# Side-chain edits in a minibinder against a putative PhlF repressor

The target was putative PhlF, a TetR-family transcriptional repressor of 2,4-DAPG biosynthesis from Actinomycetes.

Target sequence: MDAGTADDPGPERPRRGRRRSEGSRDAILQAAAELVIEHGYAAVSIEKIAQRAGVGKQTIYRWWPSKGDVLMEALARKADVHITLPDEGSWAADLRHLLDDSFALAREPQLGELLRALMVEAQLDPAFGTRFRAEFLERRRAALATLVERARQRGDLPAALTAGFAADVVFGVLWYRLLAIPQPFDHHLTEHLVALLTAGA

Starting binder sequence: MDVDDMHAAYKQVESEVVPEDHAEVAALYKEQVGDYDDFLEDNPGASQEEQDAETLEAIGKLRALKVELLARRAAQ

Backbone model:
Amino acid sequence: MDAGTADDPGPERPRRGRRRSEGSRDAILQAAAELVIEHGYAAVSIEKIAQRAGVGKQTIYRWWPSKGDVLMEALARKADVHITLPDEGSWAADLRHLLDDSFALAREPQLGELLRALMVEAQLDPAFGTRFRAEFLERRRAALATLVERARQRGDLPAALTAGFAADVVFGVLWYRLLAIPQPFDHHLTEHLVALLTAGA
Amino acid sequence: MDVDDMHAAYKQVESEVVPEDHAEVAALYKEQVGDYDDFLEDNPGASQEEQDAETLEAIGKLRALKVELLARRAAQ
């Protein structure tokens, strides 16, 4: 371990351990994301993440209670970058865009495996489950709710459709296909959901 | 012994206390991991015996907090 000889900051240098942890946080998340894409969830361990990021395992445990927490945050960052919040002027266009981005993520075999593993962990570990719902699932629902509110203000949202029900349908289908009966996240699914959720607009 | 054993102790304590106490357990654990990280950085030549003493001390503190929290809840 590089015992505090790192040459980072100017005159008001942070405490040695704390600064290294803050600078290492991004490296850890990047390493975790790379390892999941390269090897899949089951092959990723705290030890491998630490080795890739150039930190001790204790540095990871300082920020994250578990492997699941590291990978959830790495996935959330990837989802935030990859799944943009569109504003294309119609409910149908915005919905299609969000679905295409979301399904592209779910379609990647290693990320699909990760999504399944995180949801299973959320059911088995109540403390992790609370964090997974608040920090990942609810944020995805909130993004869709923004599009619904824009459509309601524009007047192109079907009269009976609520943000909650739209989210239940979209994410219910996603999780059903991930967890229960595997089927593709393809263009046909996107167009079917768009047709269904724009009916009567 | 290493930080994995500290983590296992933390998860065990977390599972045995009520959700309302999870934040207090997590705060102690985070402090203990930080102290262990500082110990390793300050003592790069530490023997396994010295490292074990640090991890055992941290685990002991987590278990003592568990006892205190359970007693606190039993008194309510």

Every structure and every effect on binding described here was predicted by computation, and none was measured.

## p.Lys11Asp and p.Glu41Gln

The first candidate altered two charged residues of the binder. Lys11, in helix 1, formed a salt bridge with target Asp125 while lying near the like charge of target Arg131. Glu41, in helix 2, paired with target Arg20.

The candidate scored far below the starting design, which remained the parent. The model could not place it on the target with confidence. Aspartate at position 11 probably turned an attraction to target Asp125 into repulsion, while glutamine removed the charge facing Arg20, but the two effects were not separated.

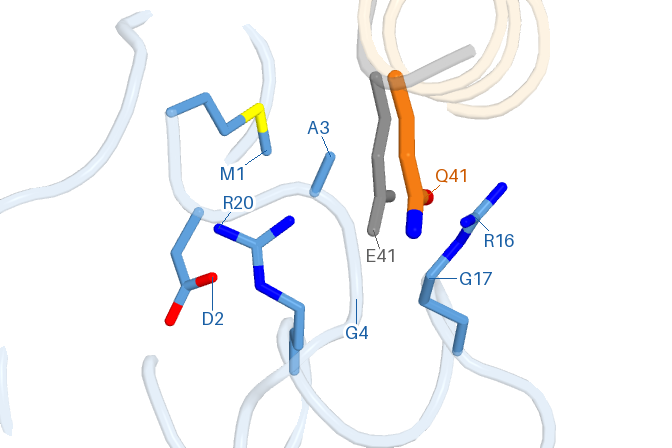
The p.Glu41Gln edit is laid onto the parent's pose near target Arg16, Gly17 and Arg20, with the old side chain in gray, the new one in orange and target residues in blue. Each close-up shows one of several predicted models, with close polar atoms joined by dashes; the text follows the consensus of the predictions, so the two can differ.

## p.Asp4Thr and p.Glu14Ala

Both edits removed an acid from helix 1. Binder Asp4 lay against target Lys57, formed a salt bridge with it and hydrogen-bonded to target Tyr61. Binder Glu14 rested on target Ala127, close to the negative charge of Asp125.

In the prediction, this pair came out far behind the parent and was dropped. No reliable bound arrangement emerged. One plausible cause was that neutral threonine could not replace the charge pairing with target Lys57, although this candidate alone could not assign the loss to either edit.

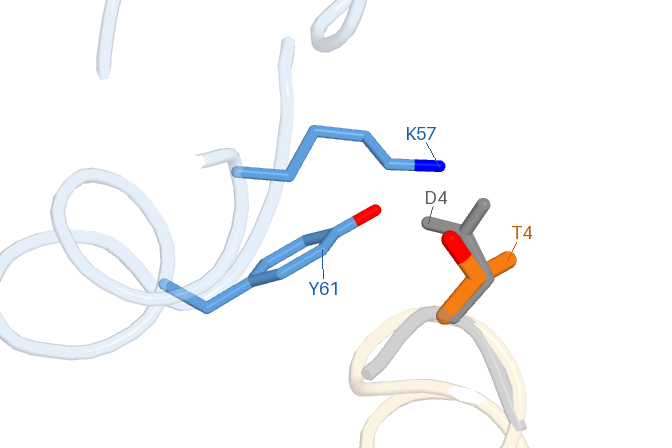
The p.Asp4Thr edit is superimposed on the parent's pose beside target Lys57 and Tyr61.

## p.Glu14Ala and p.His22Tyr

The same shortening of binder Glu14, beside target Asp125 and Ala127, was next combined with an edit in helix 2. There, binder His22 only grazed target Ala127.

By the model, this candidate was far more likely to bind, and it became the parent. Tyr22 lay across target Pro126, Ala127 and Thr130, while Ala14 kept only a faint contact with Ala127. Elsewhere, binder Tyr29 settled against target Tyr61 and Pro65, and binder Lys30 reached target Trp63. The salt bridge from binder Asp2 to target Lys57 and the hydrogen bond from binder Asp4 to target Tyr61 disappeared, and binder Lys11 no longer lay close to target Arg131.

The larger ring probably covered the target helix better, and alanine may have relieved repulsion from target Asp125, though neither edit could be credited alone. Since Ala14 was acceptable here, p.Asp4Thr became the likelier cause of the preceding loss.

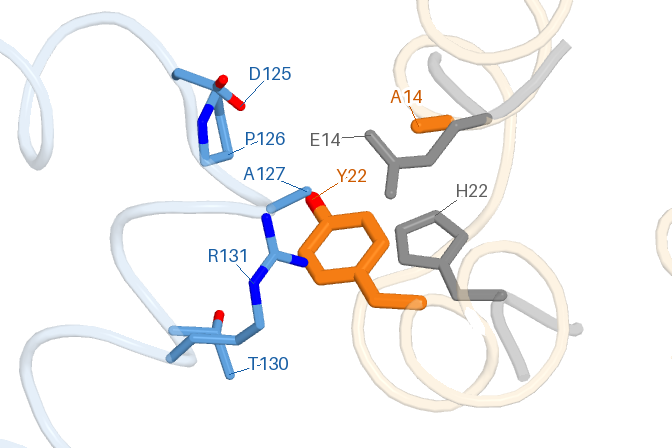
The p.His22Tyr and p.Glu14Ala edits appear with target Asp125, Pro126, Ala127, Thr130 and Arg131.

## p.Val33Ala

Binder Val33, in helix 2, touched target Gln58, Tyr61 and Arg62. The edit removed both methyl branches of its side chain.

The candidate scored above the parent and replaced it. Ala33 touched only target Tyr61, but the backbone of neighbouring binder Gly34 gained a hydrogen bond to target Arg62. The smaller residue may have made room for the arginine to approach the helix, trading some nonpolar contact for a polar one.

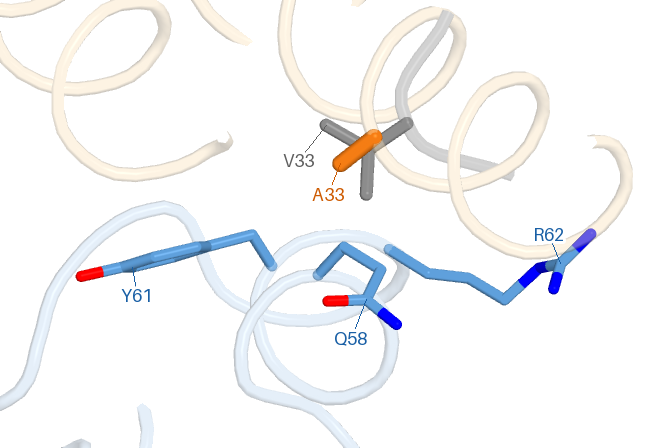
The p.Val33Ala edit is shown among target Gln58, Tyr61 and Arg62.

## p.Tyr10Met

In helix 1 of the parent, Tyr10 rested against Pro65, in a loop of the target. Methionine offered a flexible, nonpolar chain in place of the ring.

The prediction put this candidate far behind, and the parent kept its tyrosine. The model found no convincing placement for the edited binder. Aromatic faces stack well against proline rings, so the loss suggested that this site needed the shape of tyrosine as well as its hydrophobic surface.

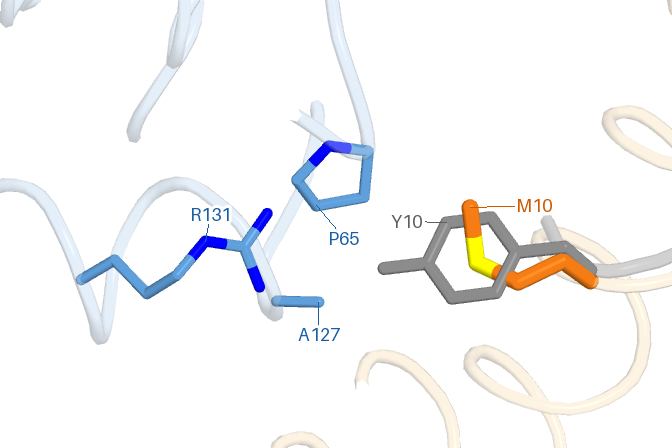
The p.Tyr10Met edit is overlaid on the parent's pose with target Pro65, Ala127 and Arg131.

## p.Ala33Ser and p.Gly34Ala

Two adjacent residues in helix 2 each grew slightly. Binder Ala33, which touched target Tyr61, gained a hydroxyl group. Binder Gly34, whose backbone hydrogen-bonded to target Arg62, gained a methyl group.

The result was much less likely to bind, by the model, and neither edit was kept. Its position on the target was too uncertain for contacts to be read. A hydroxyl may have been costly to bury against target Tyr61, or the methyl may have crowded Arg62, and both could have contributed.

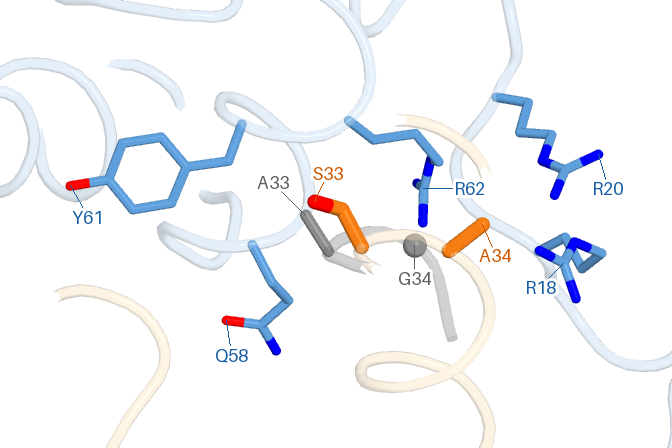
The p.Ala33Ser and p.Gly34Ala edits are drawn with target Arg18, Arg20, Gln58, Tyr61 and Arg62.

## p.Asp4Gln and p.Ala33Val

A longer, neutral amide replaced binder Asp4, the salt-bridge partner of target Lys57. At the same time, binder Ala33, beside target Tyr61, reverted to valine.

This combination scored far below the parent and was set aside. It yielded no dependable model of the complex. Valine had already scored below alanine at position 33, but it had been compatible with a defined interface. The further damage therefore probably reflected the missing acid at position 4.

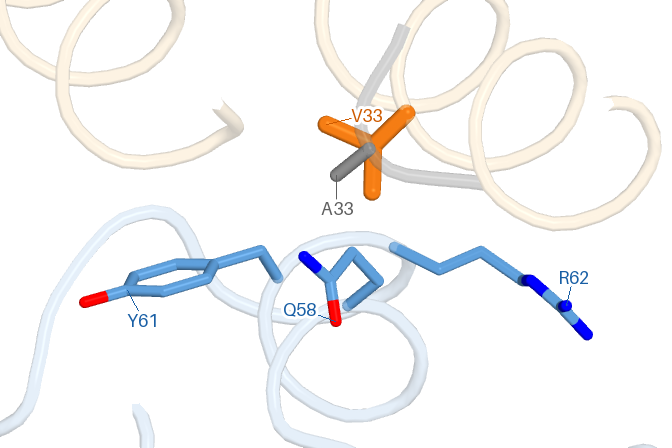
The p.Ala33Val edit appears beside target Gln58, Tyr61 and Arg62.

## p.Tyr29Phe and p.Glu41Asp

Two side chains in helix 2 were trimmed. Binder Tyr29, lying against target Tyr61 and Pro65, lost its hydroxyl. Binder Glu41, which touched target Arg16 and Arg20 and formed a salt bridge with the latter, lost one methylene group.

The candidate came out ahead in the prediction, and both edits passed into the new parent. Phe29 preserved the ring's contacts, Asp41 formed salt bridges with both arginines, and binder Lys30 added a contact with target Trp64. A less polar ring may have suited its neighbours, or the shorter acid may have sat better between the arginines. The contribution of each edit remained unresolved.

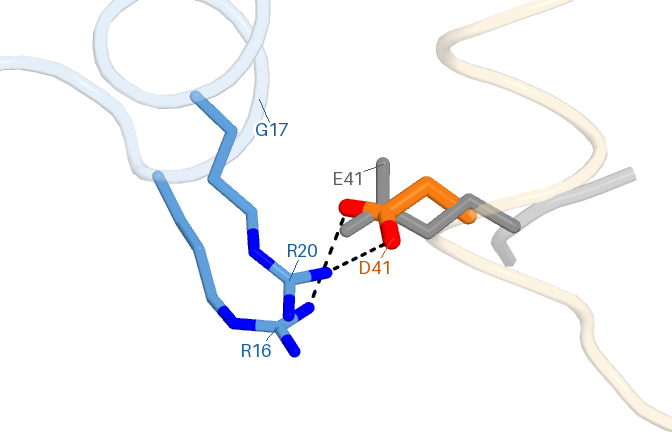
The p.Glu41Asp edit is shown with target Arg16, Gly17 and Arg20.

## p.Tyr22Val and p.Lys30Ala

Small aliphatic residues replaced two larger ones in helix 2. Binder Tyr22 had covered target Pro126, Ala127 and Thr130, and binder Lys30 had run alongside target Arg62, Trp63 and Trp64.

Together the edits left the candidate far behind in the prediction, so the parent stood. Val22 reached only target Ala127, and Ala30 merely brushed target Tyr61 and Arg62. Lost packing at either or both sites was the likely reason. Lysine had formed no salt bridge here, and its long hydrocarbon stem probably served as a surface for the target's tryptophans.

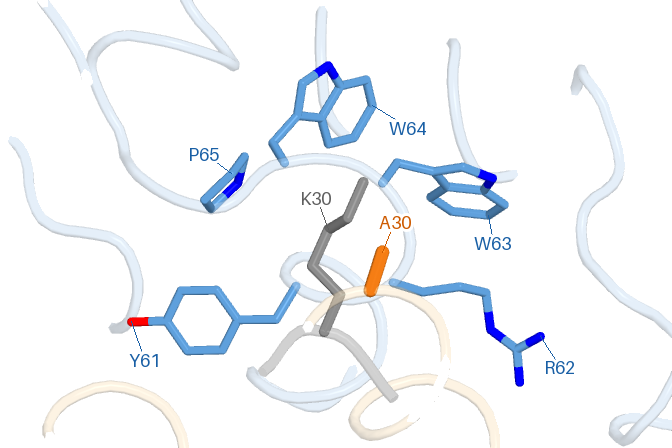
The p.Lys30Ala edit is drawn with target Tyr61, Arg62, Trp63, Trp64 and Pro65.

## p.Phe29Val

The ring of binder Phe29 spanned target Tyr61 and Pro65. Valine kept this helix 2 position nonpolar, with a shorter side chain branched at the beta carbon.

The model rated the candidate far less likely to bind, and Phe29 was retained. No trustworthy bound structure was obtained. Valine was probably too short to fill the space left by the ring, and its modest helix propensity may have added to the cost.

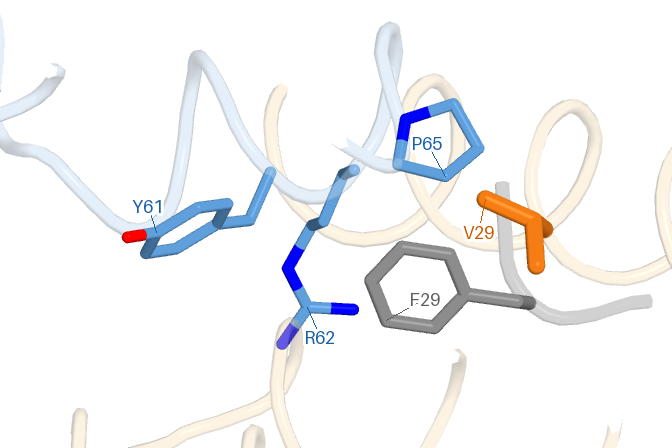
The p.Phe29Val edit appears with target Tyr61, Arg62 and Pro65.

## p.Phe29Leu

Leucine, which branches one carbon farther from the backbone, was then tried in place of the same binder ring against target Tyr61 and Pro65.

This candidate scored about level with the parent, which stayed unchanged. Leu29 kept the contact with target Pro65 but not with Tyr61, and binder Lys30 lost its contact with target Trp64. Read alongside the valine result, this suggested that position 29 needed enough nonpolar reach to meet the proline, and that aromaticity was optional.

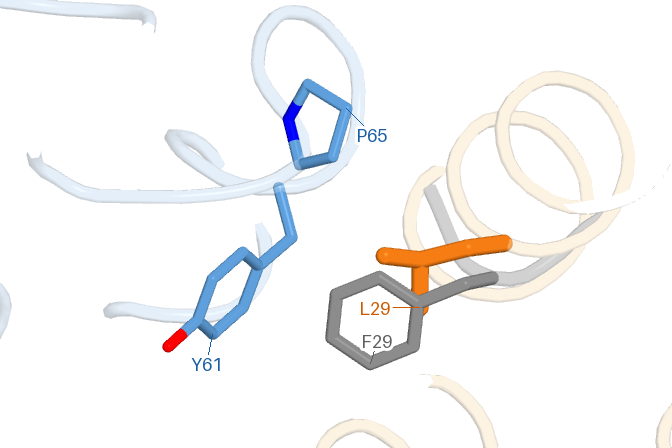
The p.Phe29Leu edit is shown beside target Tyr61 and Pro65.

## p.His7Arg

Binder His7, in helix 1, leaned on target Tyr61 and hydrogen-bonded to the backbone of target Pro65. Arginine brought greater length and a positive charge.

The predicted likelihood of binding hardly moved, and the edit was not carried forward. Arg7 preserved both interactions and also touched target Ser66, while binder Lys30 again lost target Trp64. Either side chain apparently could lie against the tyrosine while donating a hydrogen bond to the loop.

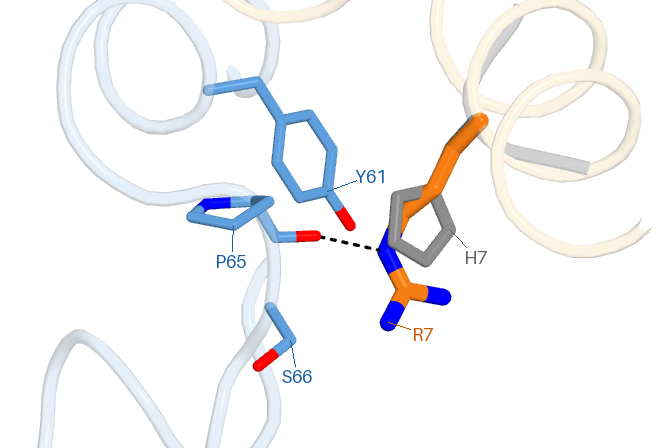
The p.His7Arg edit is drawn with target Tyr61, Pro65 and Ser66.

## p.Lys11His

Binder Lys11 still formed its salt bridge from helix 1 to target Asp125. Its replacement, histidine, was shorter and would be mostly uncharged at neutral pH.

Candidate and parent came out roughly even in the prediction, and lysine stayed. His11 made only marginal contact with target Asp125, so the salt bridge seemed to contribute little. If position 11 had caused the first candidate's loss, the added negative charge was a likelier reason than the missing positive one.

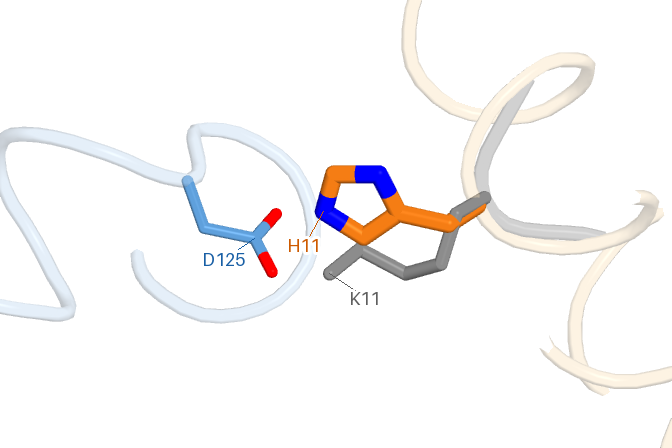
The p.Lys11His edit appears next to target Asp125.

## p.Asp4Ser and p.Phe29Leu

Serine replaced binder Asp4, opposite target Lys57. Leucine again replaced binder Phe29, against target Tyr61 and Pro65.

The pair scored far below the parent and was discarded. The model could not settle on a bound arrangement. Because p.Phe29Leu alone had made little difference to the same parent, the loss pointed to p.Asp4Ser, at least in this combination. Threonine, glutamine and serine at position 4 had now all accompanied large losses, consistent with a need for negative charge beside target Lys57.

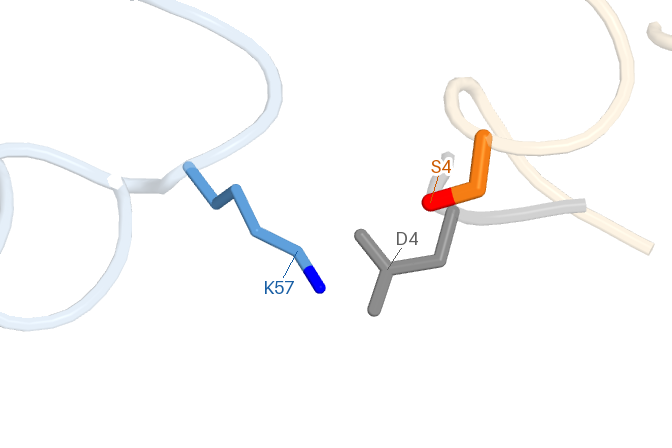
The p.Asp4Ser edit is shown with target Lys57.

## p.Tyr36Phe and p.Asp41Val

Both edits made helix 2 less polar. Binder Tyr36 lay against target Gln58, and binder Asp41 formed salt bridges with target Arg16 and Arg20.

By the model, the candidate was about as likely to bind as the parent, which was kept. Phe36 still met target Gln58, suggesting that the hydroxyl was dispensable. Val41 gave up the salt bridges but rested against target Arg20. These charge pairs may have been worth little in competition with water, although compensation between the two edits could not be excluded.

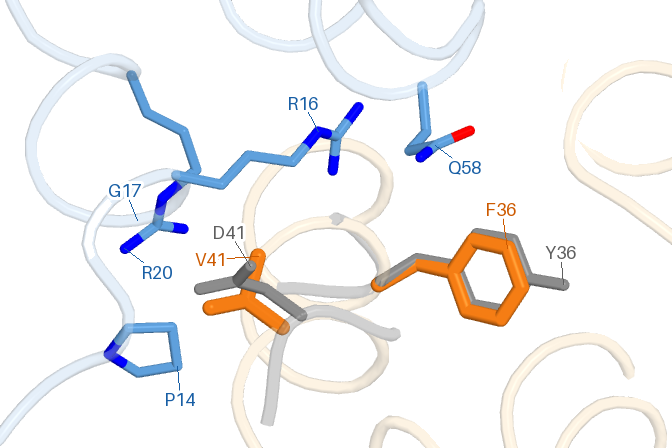
The p.Asp41Val and p.Tyr36Phe edits are drawn with target Pro14, Arg16, Gly17, Arg20 and Gln58.

## The final design and the target's preferences

The highest-ranked design in the series carried p.Glu14Ala, p.His22Tyr, p.Tyr29Phe, p.Val33Ala and p.Glu41Asp. It came out far ahead of the starting design in the prediction, and its interface was modelled with confidence.

Final binder sequence: MDVDDMHAAYKQVASEVVPEDYAEVAALFKEQAGDYDDFLDDNPGASQEEQDAETLEAIGKLRALKVELLARRAAQ

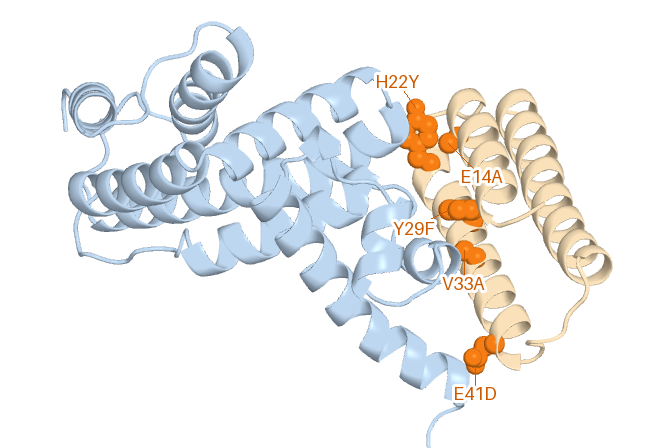
The whole final complex is shown with the target in pale blue, the binder in pale orange and the side chains that differ from the start as orange spheres.

The predictions favored a binder that covered the target from Tyr61 to Pro65 with substantial side chains. On the binder, this meant tyrosine at position 10, phenylalanine or leucine at 29, a long residue such as lysine at 30, and histidine or arginine at 7. They also favored binder Tyr22 over target Pro126, Ala127 and Thr130, introduced together with binder Ala14. Opposite target Tyr61 and Arg62, the preference was for small residues, binder Ala33 and Gly34.

Among the charges tested, binder Asp4 opposite target Lys57 appeared to matter most, although it was never edited alone. The salt bridges from binder positions 11 and 41 could be given up with little predicted change, and position 36 accepted tyrosine or phenylalanine. Binder Val3, Asp37, Asp38 and Leu40 completed the interface along the target helix from Lys57 to Arg62, with both acids paired to Arg62, but none was varied.

The predictions disfavored methionine at binder position 10 and valine at 29, and less strongly valine at 33. On the evidence of paired edits, they also argued against neutralizing position 4, placing an acid at 11, enlarging 33 and 34 together, or shortening 22 and 30 together.